The binder in this story covered a patch of strands on a YraN family protein from Senegalimassilia, together with the neighboring loops and one side of a helix. The surface mixed hydrophobic side chains with charged ones, and the binder was a 126-residue nanobody. Every structure and outcome below came from a model, and none was checked by experiment.

Target sequence: MVGIDTQHEAEGIAARFLTRHGYEIIARRWRCPSGTADIIARDSEELVFAGVAASRKAHPAARPVDSEKRARLESVAAAFTSRYDAECIPFRFDVVSVVIYDGSDRAMIRHHINALG

Starting nanobody: EVQLVESGGGLVQAGDSLRLSCTASGRTSDTNTMAWFRQAPGKEREFVSVIIASLKITDYADSVRGRFSISADSAKNTVYLQMNSLKPEDTAVYYCAVPPPDAGLQARYERDVAHWGQGTQVTVSS

Computed backbone of the complex, before any changes:
């Protein structure tokens, strides 16, 4: 588990990474009663709900996504698309892993496309 | 080097409607997300509305939700703010703004704005 400052730093790093790779950032920390989406972006054709996994360890452990977490993420996506009349736009769930190294401004970034399904 | 020019301000009575326009010129590649802010006398500039034109996704400050509507005409590089049921509290200078590209709908803070227009005065008398 990382602190909120590290998580927010990683989210900024991830958003800039996605922008550099041609993604359009639509929303950050988008909240609804079902939960929060860290980053919502667009990949030319799809909405991308990207979870940001922050770590200060060089080899972060994989974390399984159970059926309840998957269902919650689907509820967040449904809430977003309903709120902004975007139900006809296909969407997917990605993960962006960000490792932040102490004593350096460098970060290691891995983008896992379609990581939840 | 984008330039933003607002127009459509004026003096109206409470309950009236007014439509503001903001036309972008110069380097307009960064104008897919555009916002309106306003500043009343003696107050800080505050967020009013934002649009992501490519998706027609919009959001509003709670104080104007249901009364104001933002829209875009990308062919003319123009954003509009339709202001209905105006109240004396809406009296302000209204500014068009271009936020940074990674802000999205969270382009709510003036310190994050990359480009401002000159502003247009809206005065609502009681």
């Amino acid at each position: 588990m990382v602190g909120i400052d590290t998580q927010h730093e990683a989210e900024g790093i991830a958003a800039r990474f996605l922008t550099r790779h041609g993604y359009e950032i639509i929303a950050r920390r988008w909240r609804c009663p079902s939960g929060t989406a860290d980053i919502i972006a667009r990949d030319s054709e799809e909405l991308v709900f990207a979870g940001v996994a922050a770590s200060r360890k060089a080899h972060p452990a994989a974390r399984p996504v159970d059926s309840e977490k998957r269902a919650r993420l689907e509820s967040v996506a449904a809430a977003f698309t309903s709120r902004y009349d975007a139900e006809c736009i296909p969407f997917r769930f990605d993960v962006v892993s960000v490792v932040i190294y102490d004593g350096s401004d460098r970060a290691m970034i891995r983008h896992h496309i379609n990581a939840l399904g | 080097e984008v330039q933003l020019v607002e127009s459509g301000g004026g003096l109206v009575q409470a309950g009236d409607s007014l439509r503001l326009s903001c036309t972008a010129s110069g380097r307009t590649s960064d104008t897919n997300t555009m916002a309106w802010f306003r500043q009343a006398p003696g107050k800080e500039r505050e967020f009013v509305s934002v649009i992501i034109a490519s998706l027609k996704i919009t959001d509003y400050a709670d104080s104007v939700r249901g009364r104001f509507s933002i829209s875009a005409d990308s062919a003319k590089n123009t954003v509009y703010l339709q202001m209905n049921s105006l109240k004396p509290e809406d009296t302000a200078v209204y500014y068009c703004a271009v936020p940074p590209p990674d802000a999205g709908l969270q382009a709510r803070y003036e310190r994050d704005v990359a480009h401002w227009g000159q502003g247009t005065q809206v005065t609502v008398s009681s």

Numbering runs sequentially along each chain rather than by an antibody scheme, and all swaps were in the binder. At the start, its CDR2 loop lay across target Ile26, Arg42 and the helix bearing Phe80, Arg83 and Tyr84. CDR3 followed the target strand from Ile26 to Arg28, while CDR1 reached target Glu24.

## Candidate 1: position 101

After p.Pro101Leu, the binder was predicted to bind about as before. The CDR3 proline had only grazed target Ile25, and leucine settled against target Thr19 instead. The new contact brought no clear benefit, so proline stayed.

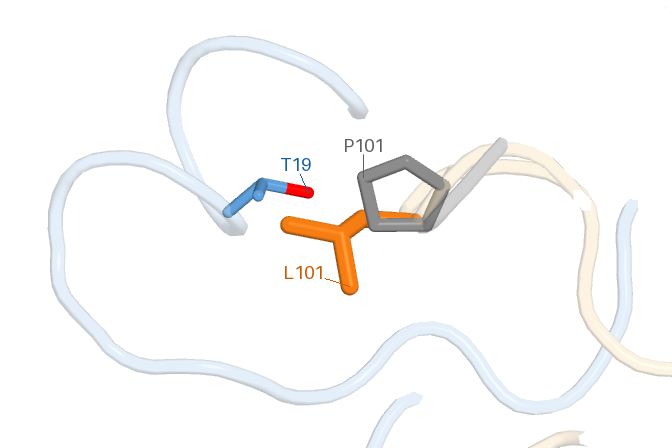
The p.Pro101Leu swap near target Thr19, with the old side chain gray, the new one orange and target residues blue. Dashes in these pictures mark polar contacts in a single prediction; only those that persist from model to model count as bonds in the text.

## Candidate 2: position 59

The computed binding call for p.Asp59Val was a loss. In CDR2, aspartate had made a salt bridge with target Arg83 and a hydrogen bond to target Tyr84. Valine could make neither and merely brushed the tyrosine. Binder Asp102 also lost its bridge to target Arg28. The missing polar contacts probably explained the decline, and the swap was dropped.

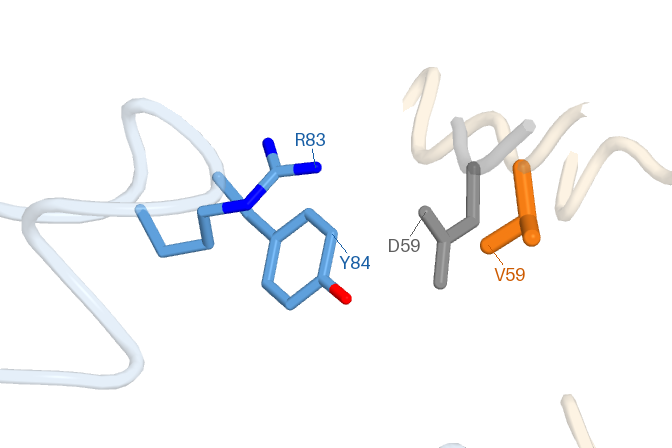
The p.Asp59Val swap with target Arg83 and Tyr84.

## Candidate 3: position 57

The model marked p.Ile57Arg as strongly affinity-reducing. This CDR2 isoleucine had rested on the rings of target Phe80 and Tyr84, and with arginine the binder could not be placed reliably. A long, charged side chain was probably a poor match for that greasy surface. Isoleucine remained.

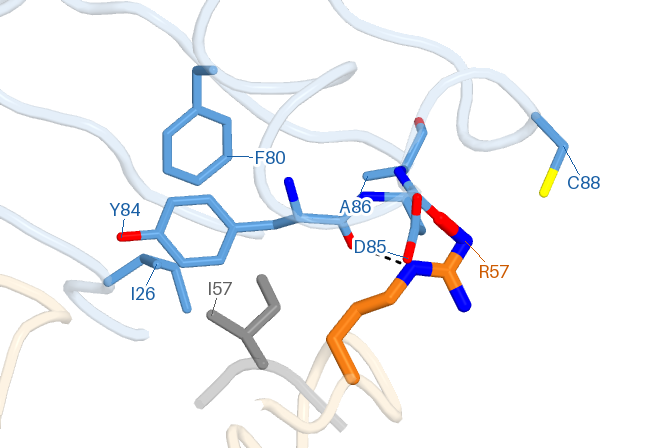
The p.Ile57Arg swap with target Ile26, Phe80, Tyr84 and nearby residues.

## Candidate 4: position 57

With p.Ile57Leu, the binder was expected to bind more loosely. Leucine kept the contact with target Tyr84 but lost Phe80, although binder Leu105 gained packing against target Ile26. Leucine and isoleucine differ only in where they branch, so shape seemed to matter here as well as hydrophobicity. The starting design remained the current lead.

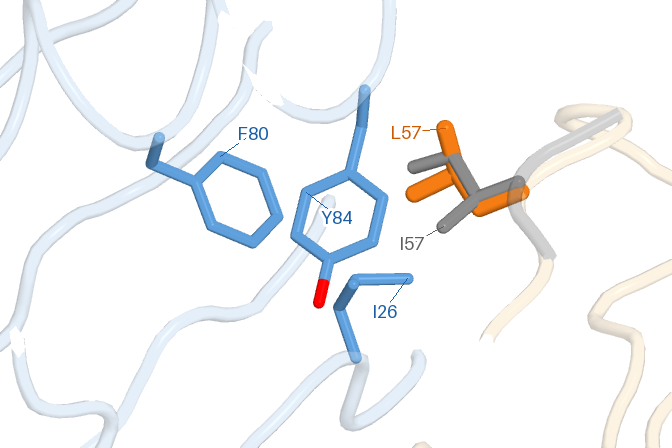
The p.Ile57Leu swap with target Ile26, Phe80 and Tyr84.

## Candidate 5: positions 52, 102 and 105

The predicted call for p.Ile52Thr/p.Asp102Thr/p.Leu105Asp was a large loss. Binder Ile52 had leaned on target Ile26, and binder Asp102 had paired with target Arg28. Binder Leu105 had touched target Ala27 and Tyr84 while hydrogen-bonding, backbone to backbone, with Ile26.

No dependable complex emerged. Removing hydrophobic packing and a charge pair together was a plausible cause, though no single swap could be blamed. None was kept.

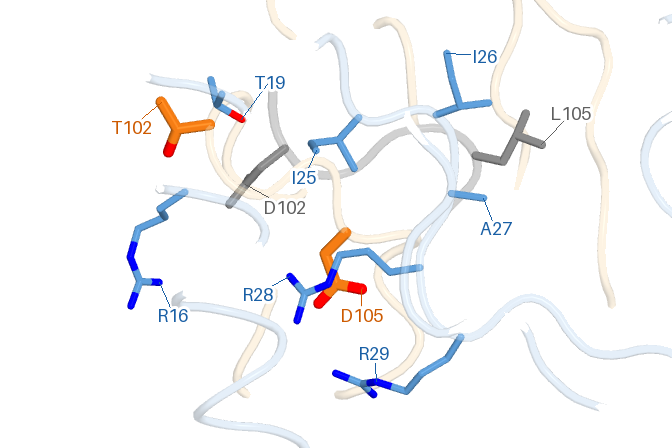
The p.Asp102Thr/p.Leu105Asp swaps with target residues including Ile25, Ile26, Ala27 and Arg28.

## Candidate 6: position 107

In the model, p.Ala107Val was affinity-enhancing. Neither side chain at this CDR3 position touched the target consistently, but the surroundings shifted. Binder Ile57 gained packing with target Ile89, binder Asp102 with Ile25, and binder Leu105 with Ile26. Meanwhile, Leu105 left target Ala27, and binder Asp59 lost its hydrogen bond to target Tyr84.

Valine may have acted indirectly by changing how the loop sat. This candidate became the current lead.

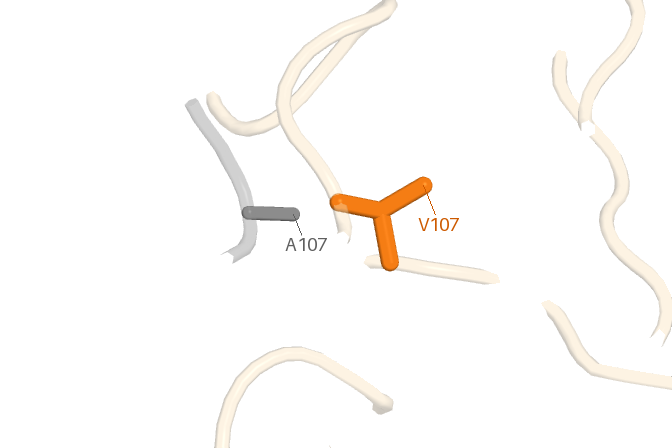
The p.Ala107Val swap, with no target residue near enough to draw.

## Candidate 7: positions 33, 104 and 105

After p.Thr33Lys/p.Gly104Arg/p.Leu105Tyr, the binder was predicted to bind far more loosely. In the current lead, binder Thr33 hydrogen-bonded to target Glu24, Gly104 skimmed target Ile25 and Ile26, and Leu105 nestled against target Ile26, Phe80 and Tyr84.

The model could not settle on a binding arrangement. All three replacements were larger, so crowding was a reasonable guess, but their effects could not be separated. They were discarded.

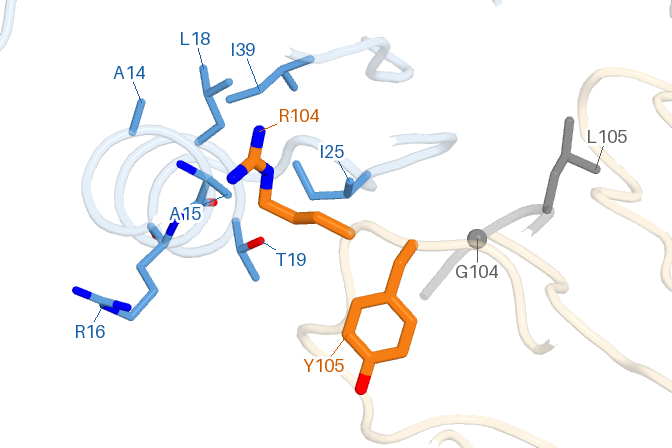
The p.Gly104Arg/p.Leu105Tyr swaps laid onto the earlier design's pose, with target residues including Thr19, Ile25 and Ile39.

## Candidate 8: position 54

For p.Ser54Val, the computed call was a gain. In the current lead, this CDR2 serine hydrogen-bonded to target Arg42. Valine gave up that bond and lay against target Arg42 and Glu45. Charged residues have nonpolar carbon stems, which may have offered a small hydrophobic group somewhere to rest. The swap joined Val107 in the current lead.

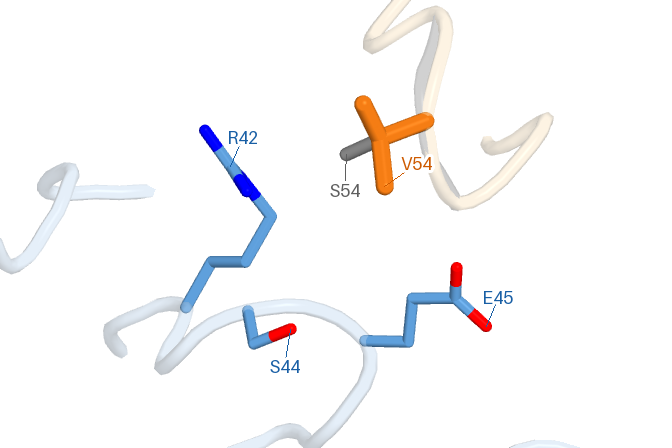
The p.Ser54Val swap with target Arg42, Ser44 and Glu45.

## Candidate 9: position 105

The prediction labeled p.Leu105Arg sharply affinity-reducing. Leucine had combined its backbone hydrogen bond to target Ile26 with side-chain packing against Ile26, Phe80 and Tyr84. With arginine, the binder's placement became uncertain. This lone swap suggested that the hydrophobic cluster could not accommodate a long, charged group, and leucine was retained.

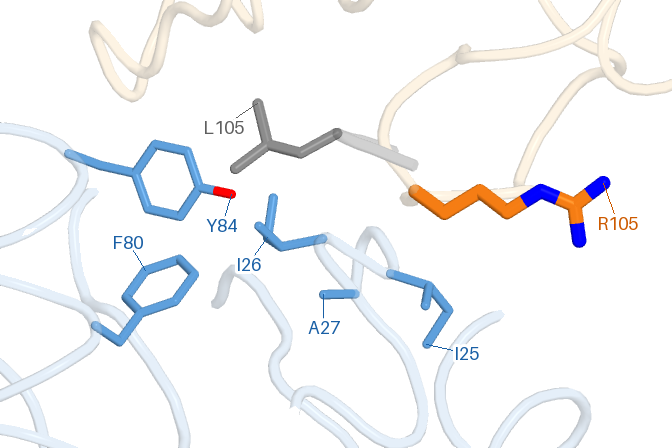
The p.Leu105Arg swap laid onto the earlier design's pose, with target Ile25, Ile26, Ala27, Phe80 and Tyr84.

## Candidate 10: position 55

With p.Leu55Ala, modelled binding became much looser. The CDR2 leucine had reached target Arg42, Glu45, Leu47 and Ile89, whereas alanine made only glancing contacts. Binder Asn32 and Thr33 lost their hold on target Glu24, and binder Val54 came away from Arg42.

New packing by binder Ile52 and Ile57 did not compensate. Leucine's bulk apparently helped seat both CDR1 and CDR2, and it stayed.

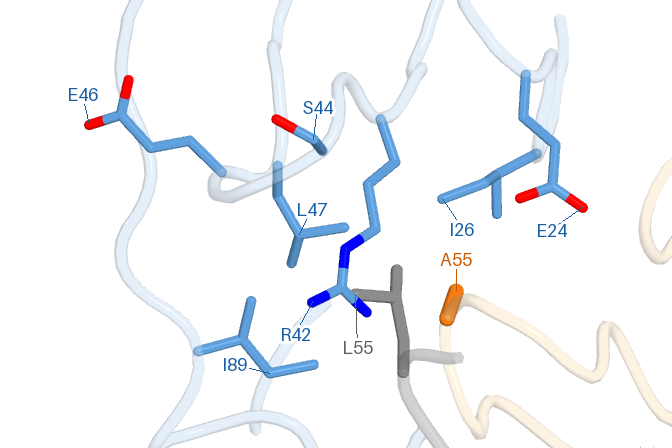
The p.Leu55Ala swap with target residues including Ile26, Arg42, Leu47 and Ile89.

## Candidate 11: positions 54, 59 and 102

The binding call for p.Val54Ile/p.Asp59Tyr/p.Asp102Glu was a large predicted loss. Isoleucine kept valine's contacts with target Arg42 and Glu45. Tyrosine still touched target Tyr84 but could not replace the salt bridge to Arg83. Glutamate traded aspartate's packing against target Ile25 for faint contacts with Thr19, Ile25 and Arg28.

Losing the Arg83 bridge echoed candidate 2, though the other swaps could have contributed. The current lead was unchanged.

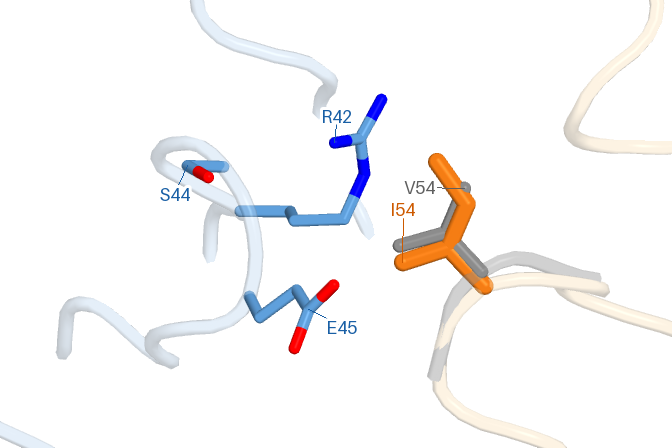
The p.Val54Ile swap with target Arg42, Ser44 and Glu45.

## Candidate 12: positions 100, 103 and 105

The CDR3 combination p.Pro100Arg/p.Ala103Val/p.Leu105Ile was computed to be affinity-enhancing. Position 100 had no lasting target contact before or after. Valine extended alanine's light touch on target Ile26 to Ala27. Isoleucine preserved the backbone bond and the packing with target Ile26 and Tyr84, but lost Phe80.

These contacts did not explain the gain, and no swap could be credited alone. All three entered the current lead.

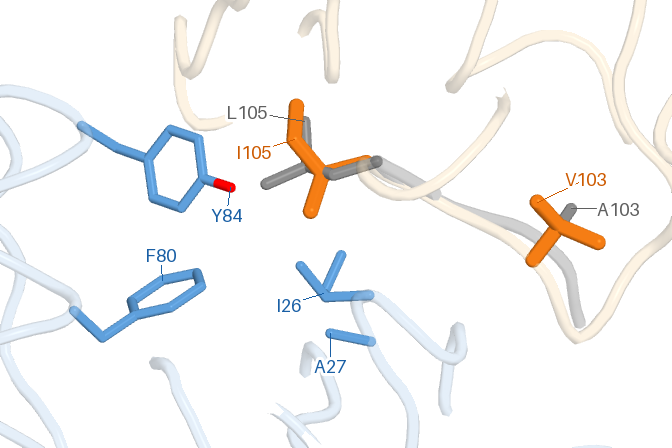
The p.Ala103Val/p.Leu105Ile swaps with target Ile26, Ala27, Phe80 and Tyr84.

## Candidate 13: positions 54, 57 and 106

After p.Val54Arg/p.Ile57Tyr/p.Gln106Leu, the binder was expected to bind much more weakly. Binder Val54 had rested against target Arg42, and Ile57 against target Leu47, Tyr84, Ala86 and Ile89. Binder Gln106 had touched target Ala27 and hydrogen-bonded to the backbone of Arg28.

The model found no convincing fit. Charge repulsion at 54, crowding at 57 and a lost hydrogen bond at 106 were all possible causes. The set was dropped.

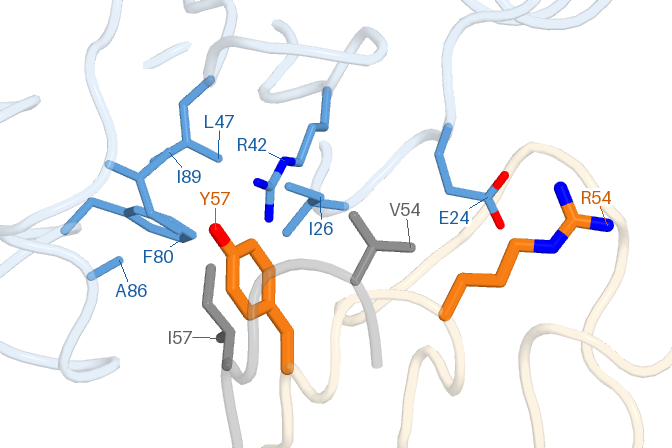
The p.Val54Arg/p.Ile57Tyr swaps with target residues including Arg42, Leu47, Phe80 and Ile89.

## Candidate 14: positions 52, 54 and 104

The modelled call for p.Ile52Met/p.Val54Leu/p.Gly104Met was a heavy loss. Binder Met52 spread beyond target Ile26 to Glu24 and Arg42, while Leu54 stayed on Arg42. Binder Met104 pressed against target Ile25 and Ile26, which glycine had only skimmed.

Elsewhere, binder Ile57 lost target Ala86, and binder Asp102 lost the salt bridge to target Arg28 that it made in the current lead. The added bulk may have nudged the loops out of place. None of these swaps was kept.

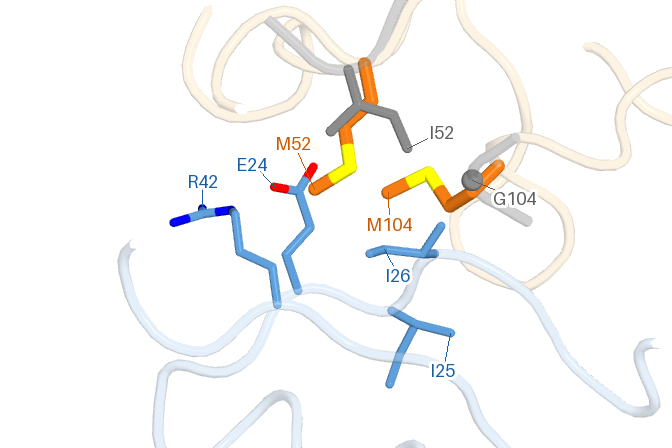
The p.Ile52Met/p.Gly104Met swaps with target Glu24, Ile25, Ile26 and Arg42.

## Candidate 15: positions 52, 54 and 105

The model rated p.Ile52Val/p.Val54Ser/p.Ile105Leu roughly affinity-neutral. Binder Val52 kept the contact with target Ile26. Serine loosened valine's packing on target Arg42 to a light touch there and at Ser44, while binder Leu105 regained target Phe80.

The effects may have offset one another, or valine's earlier advantage at 54 may have depended on its surroundings. The current lead stood.

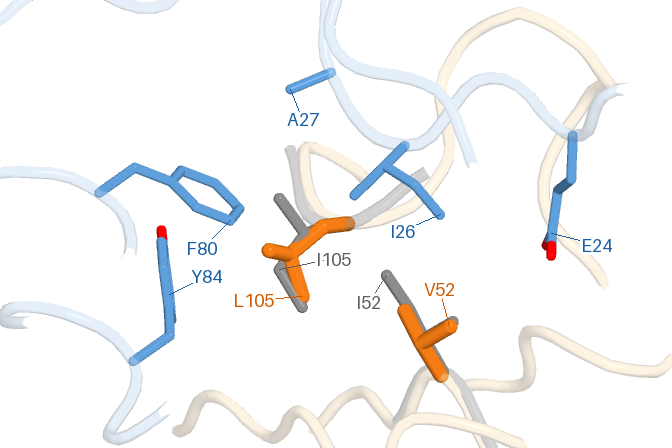
The p.Ile52Val/p.Ile105Leu swaps with target Glu24, Ile26, Ala27, Phe80 and Tyr84.

## What the target wanted

Candidate 12 was the best design overall, carrying p.Ser54Val/p.Pro100Arg/p.Ala103Val/p.Leu105Ile/p.Ala107Val. Its interface was modelled with confidence, and it was predicted to bind far better than the starting nanobody.

Final nanobody: EVQLVESGGGLVQAGDSLRLSCTASGRTSDTNTMAWFRQAPGKEREFVSVIIAVLKITDYADSVRGRFSISADSAKNTVYLQMNSLKPEDTAVYYCAVPRPDVGIQVRYERDVAHWGQGTQVTVSS

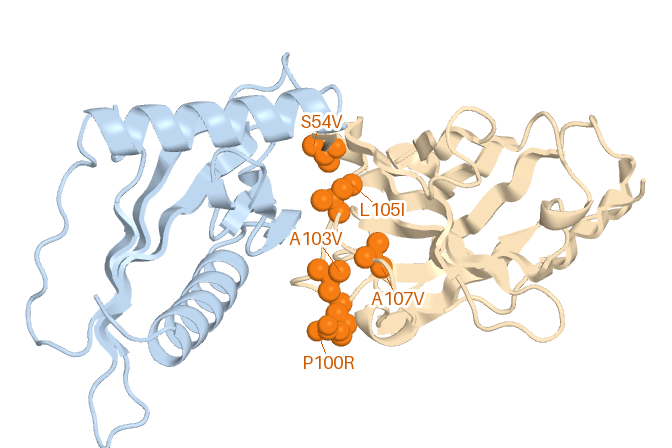
The final complex, with the target pale blue, the binder pale orange and side chains that differ from the start as orange spheres.

The predictions favored branched, aliphatic side chains at the heart of the interface. That meant binder Leu55 against target Arg42, Leu47 and Ile89, binder Ile57 near target Tyr84 and Ile89, and leucine or isoleucine at 105 against target Ile26 and Tyr84. Isoleucine or valine served at 52, and valine helped at 54 and, apparently indirectly, at 107.

Around that core, the favored design paired binder Asp59 with target Arg83 and binder Asp102 with target Arg28. It also kept hydrogen bonds from binder Asn32 and Thr33 to target Glu24, and from position 105 and Gln106 to the target strand's backbone.

The predictions argued against arginine at 57 or 105, even a modest change of shape at 57, shrinking Leu55 and removing the acid at 59. Bulky replacements for Gly104 also looked risky, although they were only tried alongside other swaps.